Designing a nanobody against a Bacteroidota thioredoxin family protein

This site asks a binder to cover nonpolar side chains while accommodating the charges scattered among them. It spans helices, strands and loops of a thioredoxin family protein from Bacteroidota, where aromatic and aliphatic residues lie beside lysine, arginine and glutamate.

Target sequence: MADMAQGNTQELQVLVFQRNDCSVCHAIEPKLKELFSRYALLQVKWIDVEEIPEMAGRYLVFTVPAVLLLYEGKEQFRLVRNFALSELEQKINKVLQYF

Starting nanobody: QVQLQESGGGLVQAGGSLRLSCAASGITFSNNFLAWYRQTPGKQRERIAIITDQGITKYVDSVKGRFTISRDDAKNTMYLQMNSLIPEDTAVYYCNLIAFSVTGRTDFWGRGTQVTVSS

Here is the predicted structure of the unmutated complex.
């Protein structure tokens, strides 16, 4: 049965927590944009922790950059601060394979 | 084409209330963040309230307890309830849509609505 929605990918959200004065955040941002553009149905939100710190509080994000992947509102994984883009890609692909 | 249109502005006496609305066409509010800004002559535009797609809000101190941002995504409309208005609230109020994509975010703006609070 081909499910047009393949619902798992339409409900996948990525939260990227960052800050304007974060040099590591600025260094990885173009690479994150390129990586995420390879996934057709990701919903990516780019969150400035100074802009709305309550959002960082809700997800218990204490350092930036932080990348959280959520499926149906449930956190599947997070990577913070110093991580390889290849590690992030592997974790995303693993979630997509399961669903 | 994305268009945002504010309504509900006008003249009100101090202590009064107004409710601003912002309706959008060409883009949905769902999954995006929304904000209200205001600007007085000679000053930079100031964000006074923001609401996430999950309903998390933040206000600047000068409006906390008096203003309430809300959204109705089914109607593609955002609101600002303004109570206990004071002359210092006189400004042009702008609707702001923070639209997310895999390549970042894009801000869309309404044309603004004048709110004038007389003493």
């Amino acid at each position: 049965m081909a499910d047009m929605a393949q619902g798992n990918t339409q409900e996948l959200q990525v939260l990227v927590f960052q800050r304007n004065d974060c040099s590591v955040c600025h260094a990885i941002e173009p690479k994150l944009k390129e990586l995420f553009s390879r996934y057709a149905l990701l919903q990516v939100k780019w969150i400035d922790v100074e802009e709305i710190p309550e959002m960082a509080g809700r997800y218990l994000v204490f350092t930036v950059p932080a990348v959280l992947l959520l499926y149906e509102g449930k956190e599947q994984f997070r990577l913070v601060r110093n991580f390889a883009l290849s590690e992030l890609e592997q974790k995303i692909n693993k979630v997509l394979q399961y669903f | 084409q994305v268009q945002l249109q504010e309504s509900g502005g006008g003249l009100v006496q101090a202590g009064g209330s107004l409710r601003l609305s912002c309706a959008a066409s060409g883009i949905t509010f769902s999954n995006n963040f929304l904000a209200w800004y205001r600007q007085t002559p000679g000053k930079q535009r100031e964000r006074i309230a923001i609401i996430t797609d999950q309903g998390i809000t933040k206000y600047v101190d000068s409006v906390k307890g008096r203003f309430t941002i809300s959204r109705d995504d089914a109607k593609n409309t955002m609101y600002l309830q303004m109570n206990s208005l004071i002359p210092e609230d006189t400004a042009v109020y702008y609707c702001n849509l923070i639209a997310f994509s895999v390549t970042g975010r894009t801000d869309f703006w309404g044309r603004g609505t004048q709110v004038t609070v007389s003493s």

Every structure here, and every gain or loss in affinity, is a computational estimate rather than a measurement. Numbering runs sequentially along each chain, without an antibody scheme. Each variant carries mutations in the template, meaning the best binder so far.

1. Problem: In the binder's CDR3, F100 rests against target K45 and W46, and the T103 backbone hydrogen-bonds to target K33. What does F100I+T103Q do? Solution: It is expected to reduce affinity sharply, and no reliable pose emerges. Losing the aromatic ring may matter, but the two mutations cannot be separated.

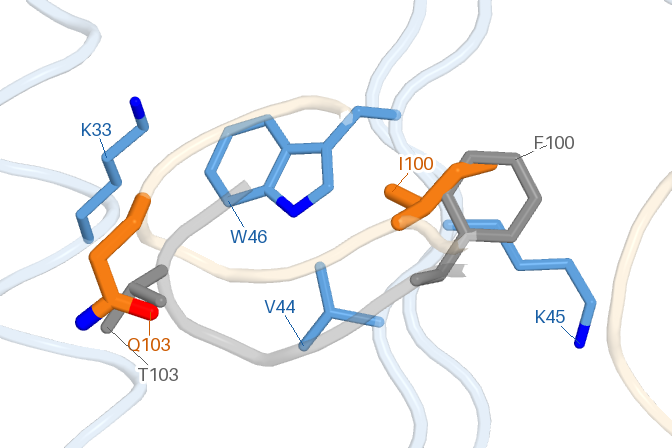
F100I+T103Q laid onto the template's pose, with old side chains gray, new ones orange, and target K33, V44, K45 and W46 blue. These views use one predicted model apiece and draw its polar contacts as dashes; some don't hold up in repeat predictions, and the text doesn't count them.

2. Problem: Binder N32, in CDR1, has no lasting contact with the target. How does N32T fare? Solution: The predicted effect is positive, and this variant becomes the template. T32 makes no steady contact either, but neighboring N31 now touches target Q43 and hydrogen-bonds to target K45 and the V44 backbone. Binder D53 stops packing against K45. Threonine may act indirectly, by shaping the loop.

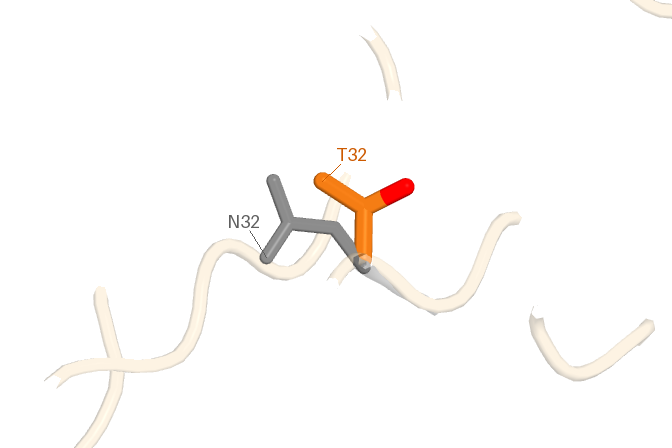
N32T, with no target residue near enough to draw.

3. Problem: Binder I50, in CDR2, lies against target I52. What follows from I50T? Solution: The mutation is predicted to destabilize the complex greatly, leaving no dependable pose. Smaller and more polar, threonine is probably a poor partner for the target's isoleucine.

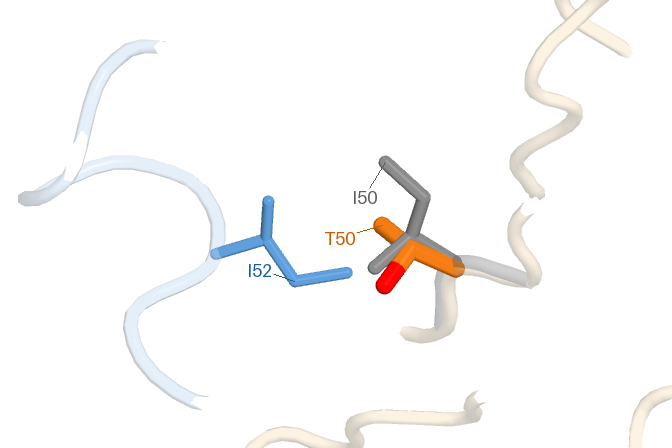
I50T laid onto the template's pose, beside target I52.

4. Problem: Binder D53, in CDR2, forms a salt bridge with target K45, while the T103 backbone bonds to target K33. What happens with D53N+T103Q? Solution: The predicted effect is strongly negative, and the binder's placement is uncertain. Neutral asparagine cannot keep the ion pair, a plausible cause, though T103Q may contribute.

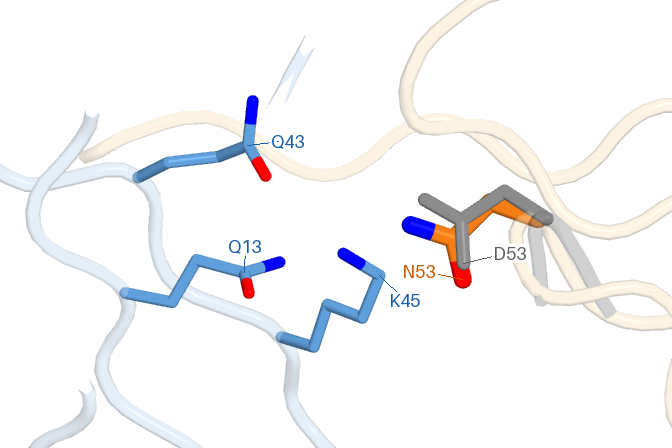
D53N laid onto the template's pose, near target Q13, Q43 and K45.

5. Problem: The ring of binder F33, in CDR1, meets target K45. What does adding a hydroxyl through F33Y do? Solution: It is expected to enhance affinity and is carried forward. Y33 touches both target K45 and I52, and binder Q54 gains a hydrogen bond to target R58. Binder R47 loses its bond to the target E51 backbone, and binder K58 its contact with target E54. Tyrosine may suit this border between charged and nonpolar surface.

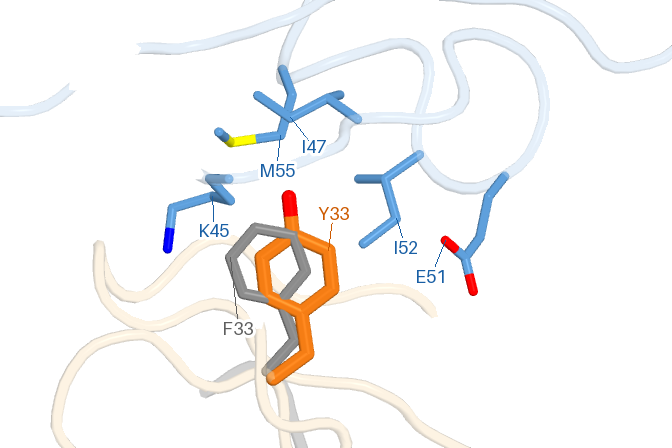
F33Y among target K45, I47, E51, I52 and M55.

6. Problem: Binder F100 still covers target K45 and W46, and the T103 backbone still bonds to target K33. How do the charges of F100D+T103K fare? Solution: Predicted affinity falls steeply, with no trustworthy pose. Aspartate might seem a match for lysine, but it probably cannot replace the ring's packing. The share due to T103K is unknown.

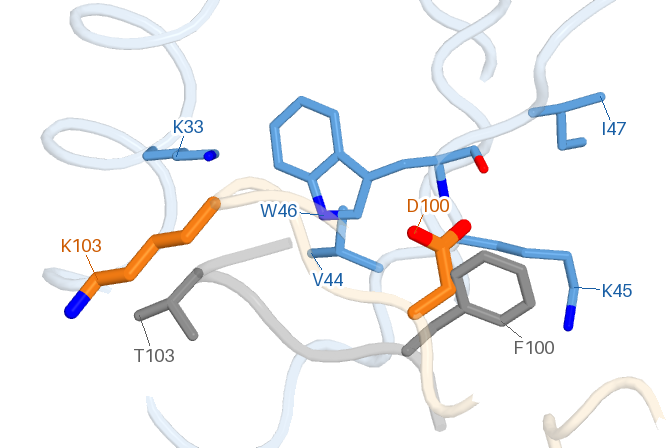
F100D+T103K laid onto the template's pose, near target K33, K45 and W46.

7. Problem: Binder D53 pairs with target K45, and G104 in CDR3 grazes target K33 and W46. What comes of D53S+G104Y? Solution: The pair is predicted to destabilize the complex severely, and no clear pose is found. Removing the charge, crowding the loop with tyrosine, or both could be responsible.

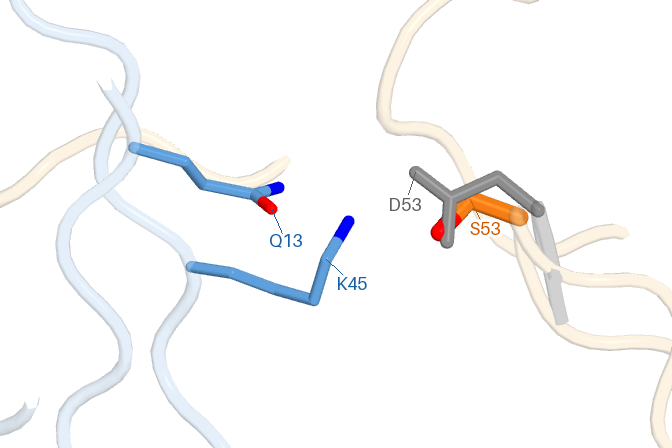
D53S laid onto the template's pose, near target Q13 and K45.

8. Problem: Binder I56, in CDR2, contacts target M55. What does the isomer swap I56L do? Solution: It is expected to reduce affinity greatly. The binder adopts a different pose, with L56 against target Y71 and Y98. The original fit may depend on isoleucine's particular branching as well as its nonpolar character.

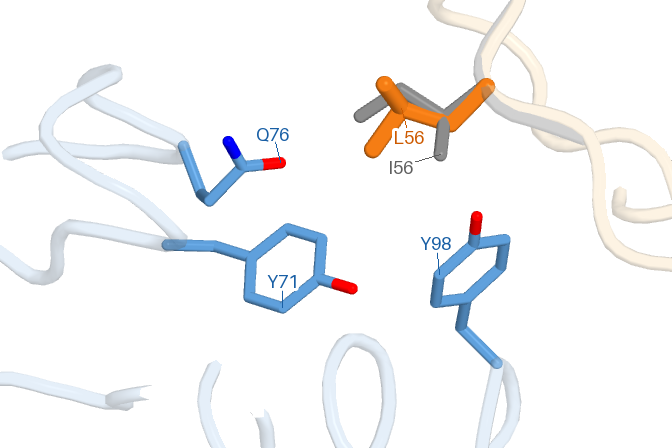
I56L with the old binder laid onto the variant's pose, near target Y71, Q76 and Y98.

9. Problem: Binder G104 only brushes target K33 and W46. What is the effect of G104A? Solution: The predicted effect is large and negative. A104 skims W46, the binder's V102 backbone gains a hydrogen bond to W46, and its T103 settles against K33. Binder Q54 loses its bond to target R58. These mixed changes explain little, but the loop may need glycine's backbone freedom.

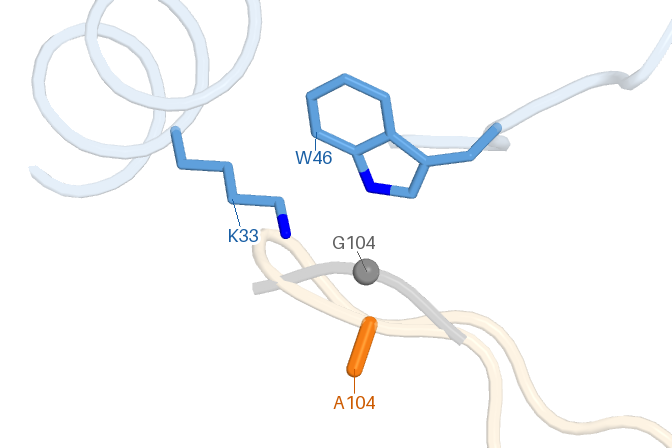
G104A beside target K33 and W46.

10. Problem: Binder R105, in CDR3, makes a salt bridge with target E51. How does R105K compare? Solution: Affinity is expected to drop markedly, and the pose is unresolved. Since the charge is retained, arginine's reach and its broad, hydrogen-bonding guanidinium group probably matter.

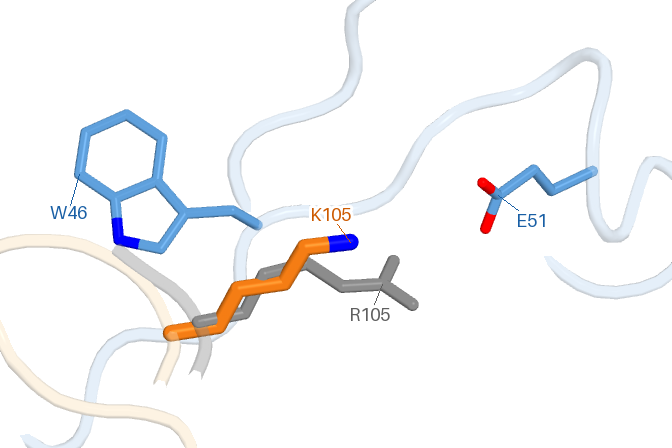
R105K with target W46 and E51.

11. Problem: Binder Y33 sits against target K45 and I52, and binder I56 against target M55. What does Y33K+I56H bring? Solution: It is predicted to destabilize the complex heavily, with no convincing placement. The new lysine may repel K45, and histidine may fit methionine poorly, but neither is tested alone.

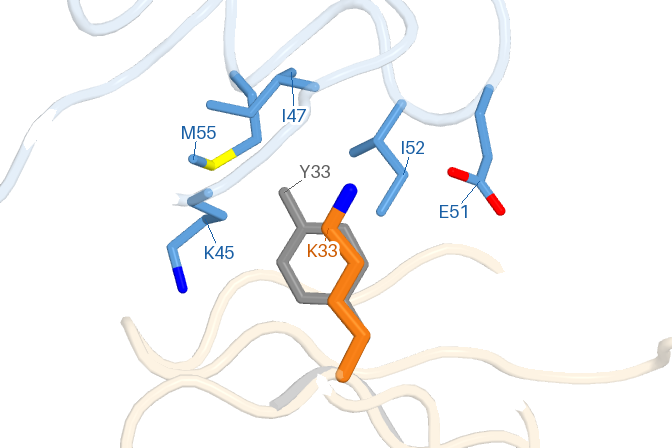
Y33K laid onto the template's pose, near target K45, I52 and M55.

12. Problem: Binder I98, in CDR3, scarcely reaches target E51. What happens with I98Y? Solution: A large loss of affinity is predicted. The tyrosine makes only the same marginal contact, and binder K58 loses a hydrogen bond to the E51 backbone. That hardly explains the size of the loss, though the bulkier ring may disturb the binder's own packing.

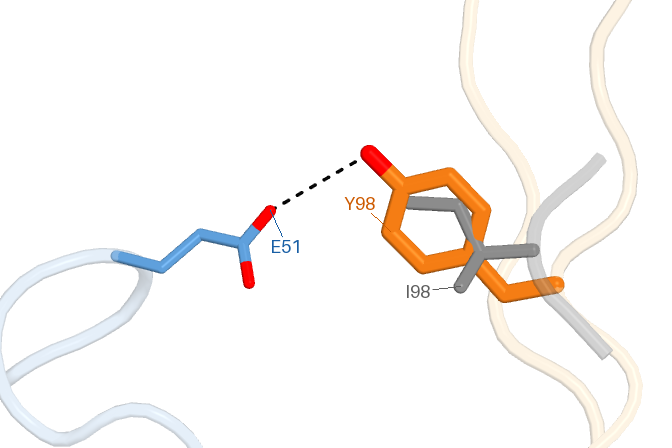
I98Y near target E51.

13. Problem: Binder Y33 touches target K45 and I52, while V102 in CDR3 nestles among target F36, S37 and V44. How does Y33F+V102P perform? Solution: The predicted effect is strongly negative. F33 keeps both contacts, but P102 loses S37. Binder Q54 loses its bond to target R58, although binder N31 gains packing with target K45 and binder R47 regains its bond to the target E51 backbone. Undoing F33Y probably costs something, and proline may also constrain the loop.

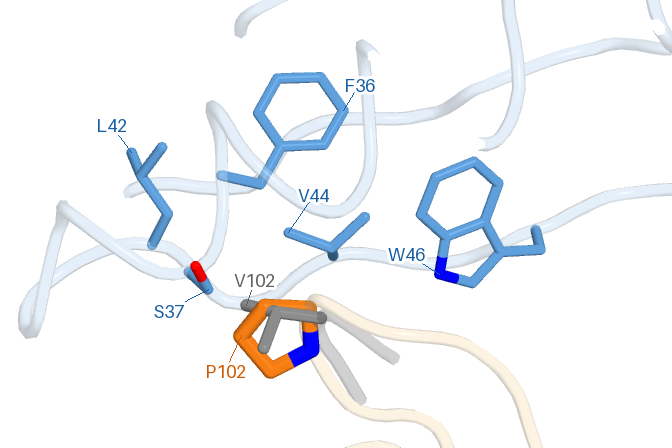
V102P among target F36, S37, L42, V44 and W46.

14. Problem: Binder Q54, in CDR2, hydrogen-bonds to target R58 and Y59 and leans on the latter, while the T103 backbone bonds to target K33. What does Q54E+T103E do? Solution: It is predicted to stabilize the complex, and both mutations enter the template. Binder E54 forms a salt bridge with R58, keeps both interactions with Y59 and touches target M55. Binder E103 retains the backbone bond. The new ion pair is a likely contributor, although neither mutation is isolated.

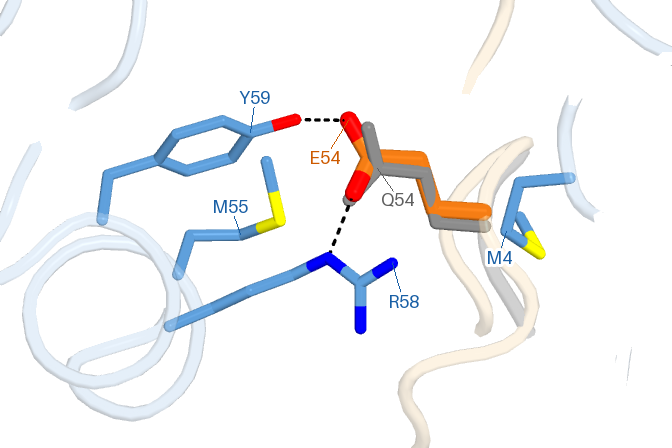
Q54E with target M4, M55, R58 and Y59.

15. Problem: Binder I56 now lies against target E54, M55 and R58, and binder G104 lightly touches target K33 and W46. What results from I56S+G104Y? Solution: The variant is expected to reduce affinity substantially. S56 keeps the first two contacts and hydrogen-bonds to R58, and Y104 meets W46. However, binder E54 leaves M55, and binder K58 loses its bond to the target E51 backbone. Lost nonpolar bulk or loop strain may outweigh the new contacts.

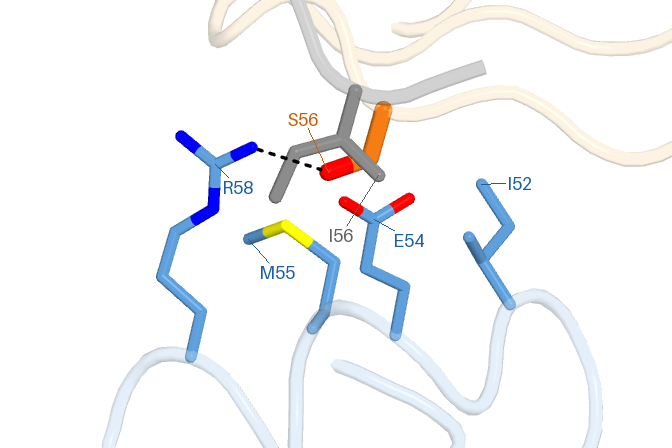
I56S among target I52, E54, M55 and R58.

16. Problem: Binder E54 pairs with target R58, hydrogen-bonds to target Y59 and packs against both Y59 and M55. What does E54R do? Solution: The predicted effect is severely negative, and no credible pose remains. Repulsion between the two arginines is the likely reason.

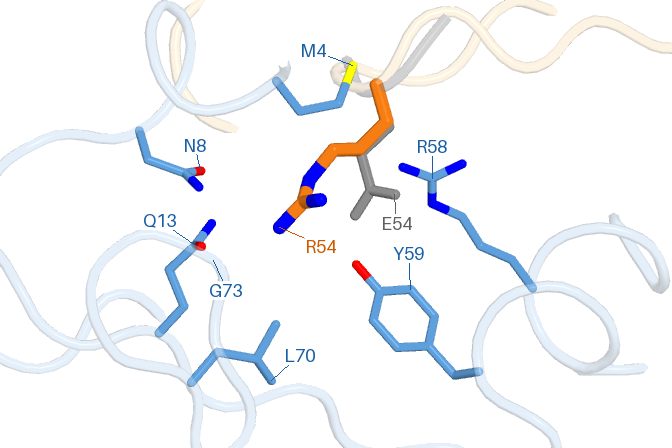
E54R laid onto the template's pose, with target residues including R58 and Y59.

17. Problem: In the binder's CDR2, I50 contacts target I52, while K58 touches target P53 and bonds to the target E51 backbone. How does I50L+K58S fare? Solution: It is expected to enhance affinity, and both mutations are kept. L50 preserves the I52 contact, and S58 packs against and hydrogen-bonds to target E54. Binder N31 gains packing with target K45, while binder R47 and E54 lose theirs with target E51 and M55, respectively. Leucine probably supplies the nonpolar surface that threonine lacks, and serine finds a new polar partner, but their separate effects are unknown.

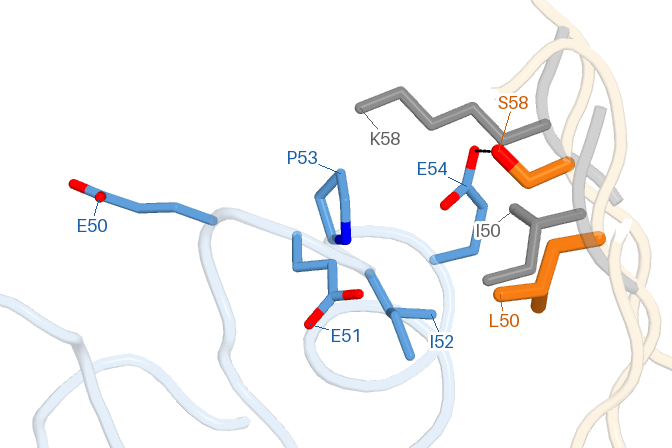
I50L+K58S beside target E50, E51, I52, P53 and E54.

The best design overall is N32T+F33Y+I50L+Q54E+K58S+T103E. Its interface is modelled with confidence, and its predicted affinity is far above that of the starting nanobody.

Final sequence: QVQLQESGGGLVQAGGSLRLSCAASGITFSNTYLAWYRQTPGKQRERIALITDEGITSYVDSVKGRFTISRDDAKNTMYLQMNSLIPEDTAVYYCNLIAFSVEGRTDFWGRGTQVTVSS

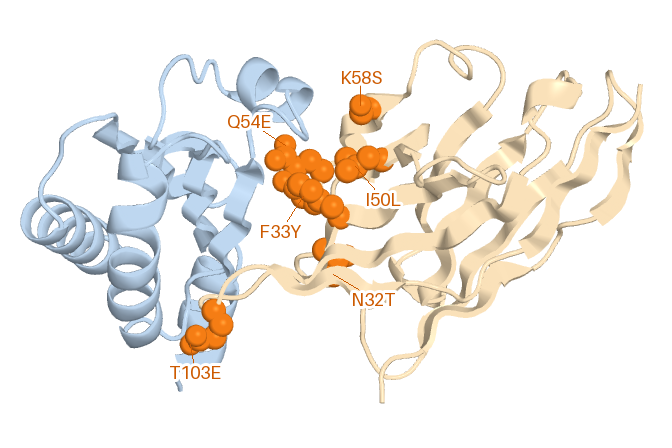
The whole final complex, with the target pale blue, the binder pale orange, and side chains that differ from the start as orange spheres.

The predictions favor a binder that meets this target's charges with opposite ones: D53 for target K45, E54 for target R58, and both framework R47 and CDR3 R105 for target E51. Among these, they favor well-fitted aromatic and aliphatic side chains: Y33 against target K45 and I52, L50 against target I52, I56 against target R58, F100 against target K45 and W46, and V102 against target F36, S37 and V44. Hydrogen bonds from binder N31 and S58 and from the backbones of S101 and E103 complete the interface, with T32 perhaps helping indirectly.

In the binder, the predictions argue against a positive charge at 54, a small polar residue at 50 and tyrosine at 98. Even the conservative I56L, G104A and R105K carry large predicted penalties. Replacing D53, F100 or V102 also looks unfavorable, though that evidence comes only from paired mutations.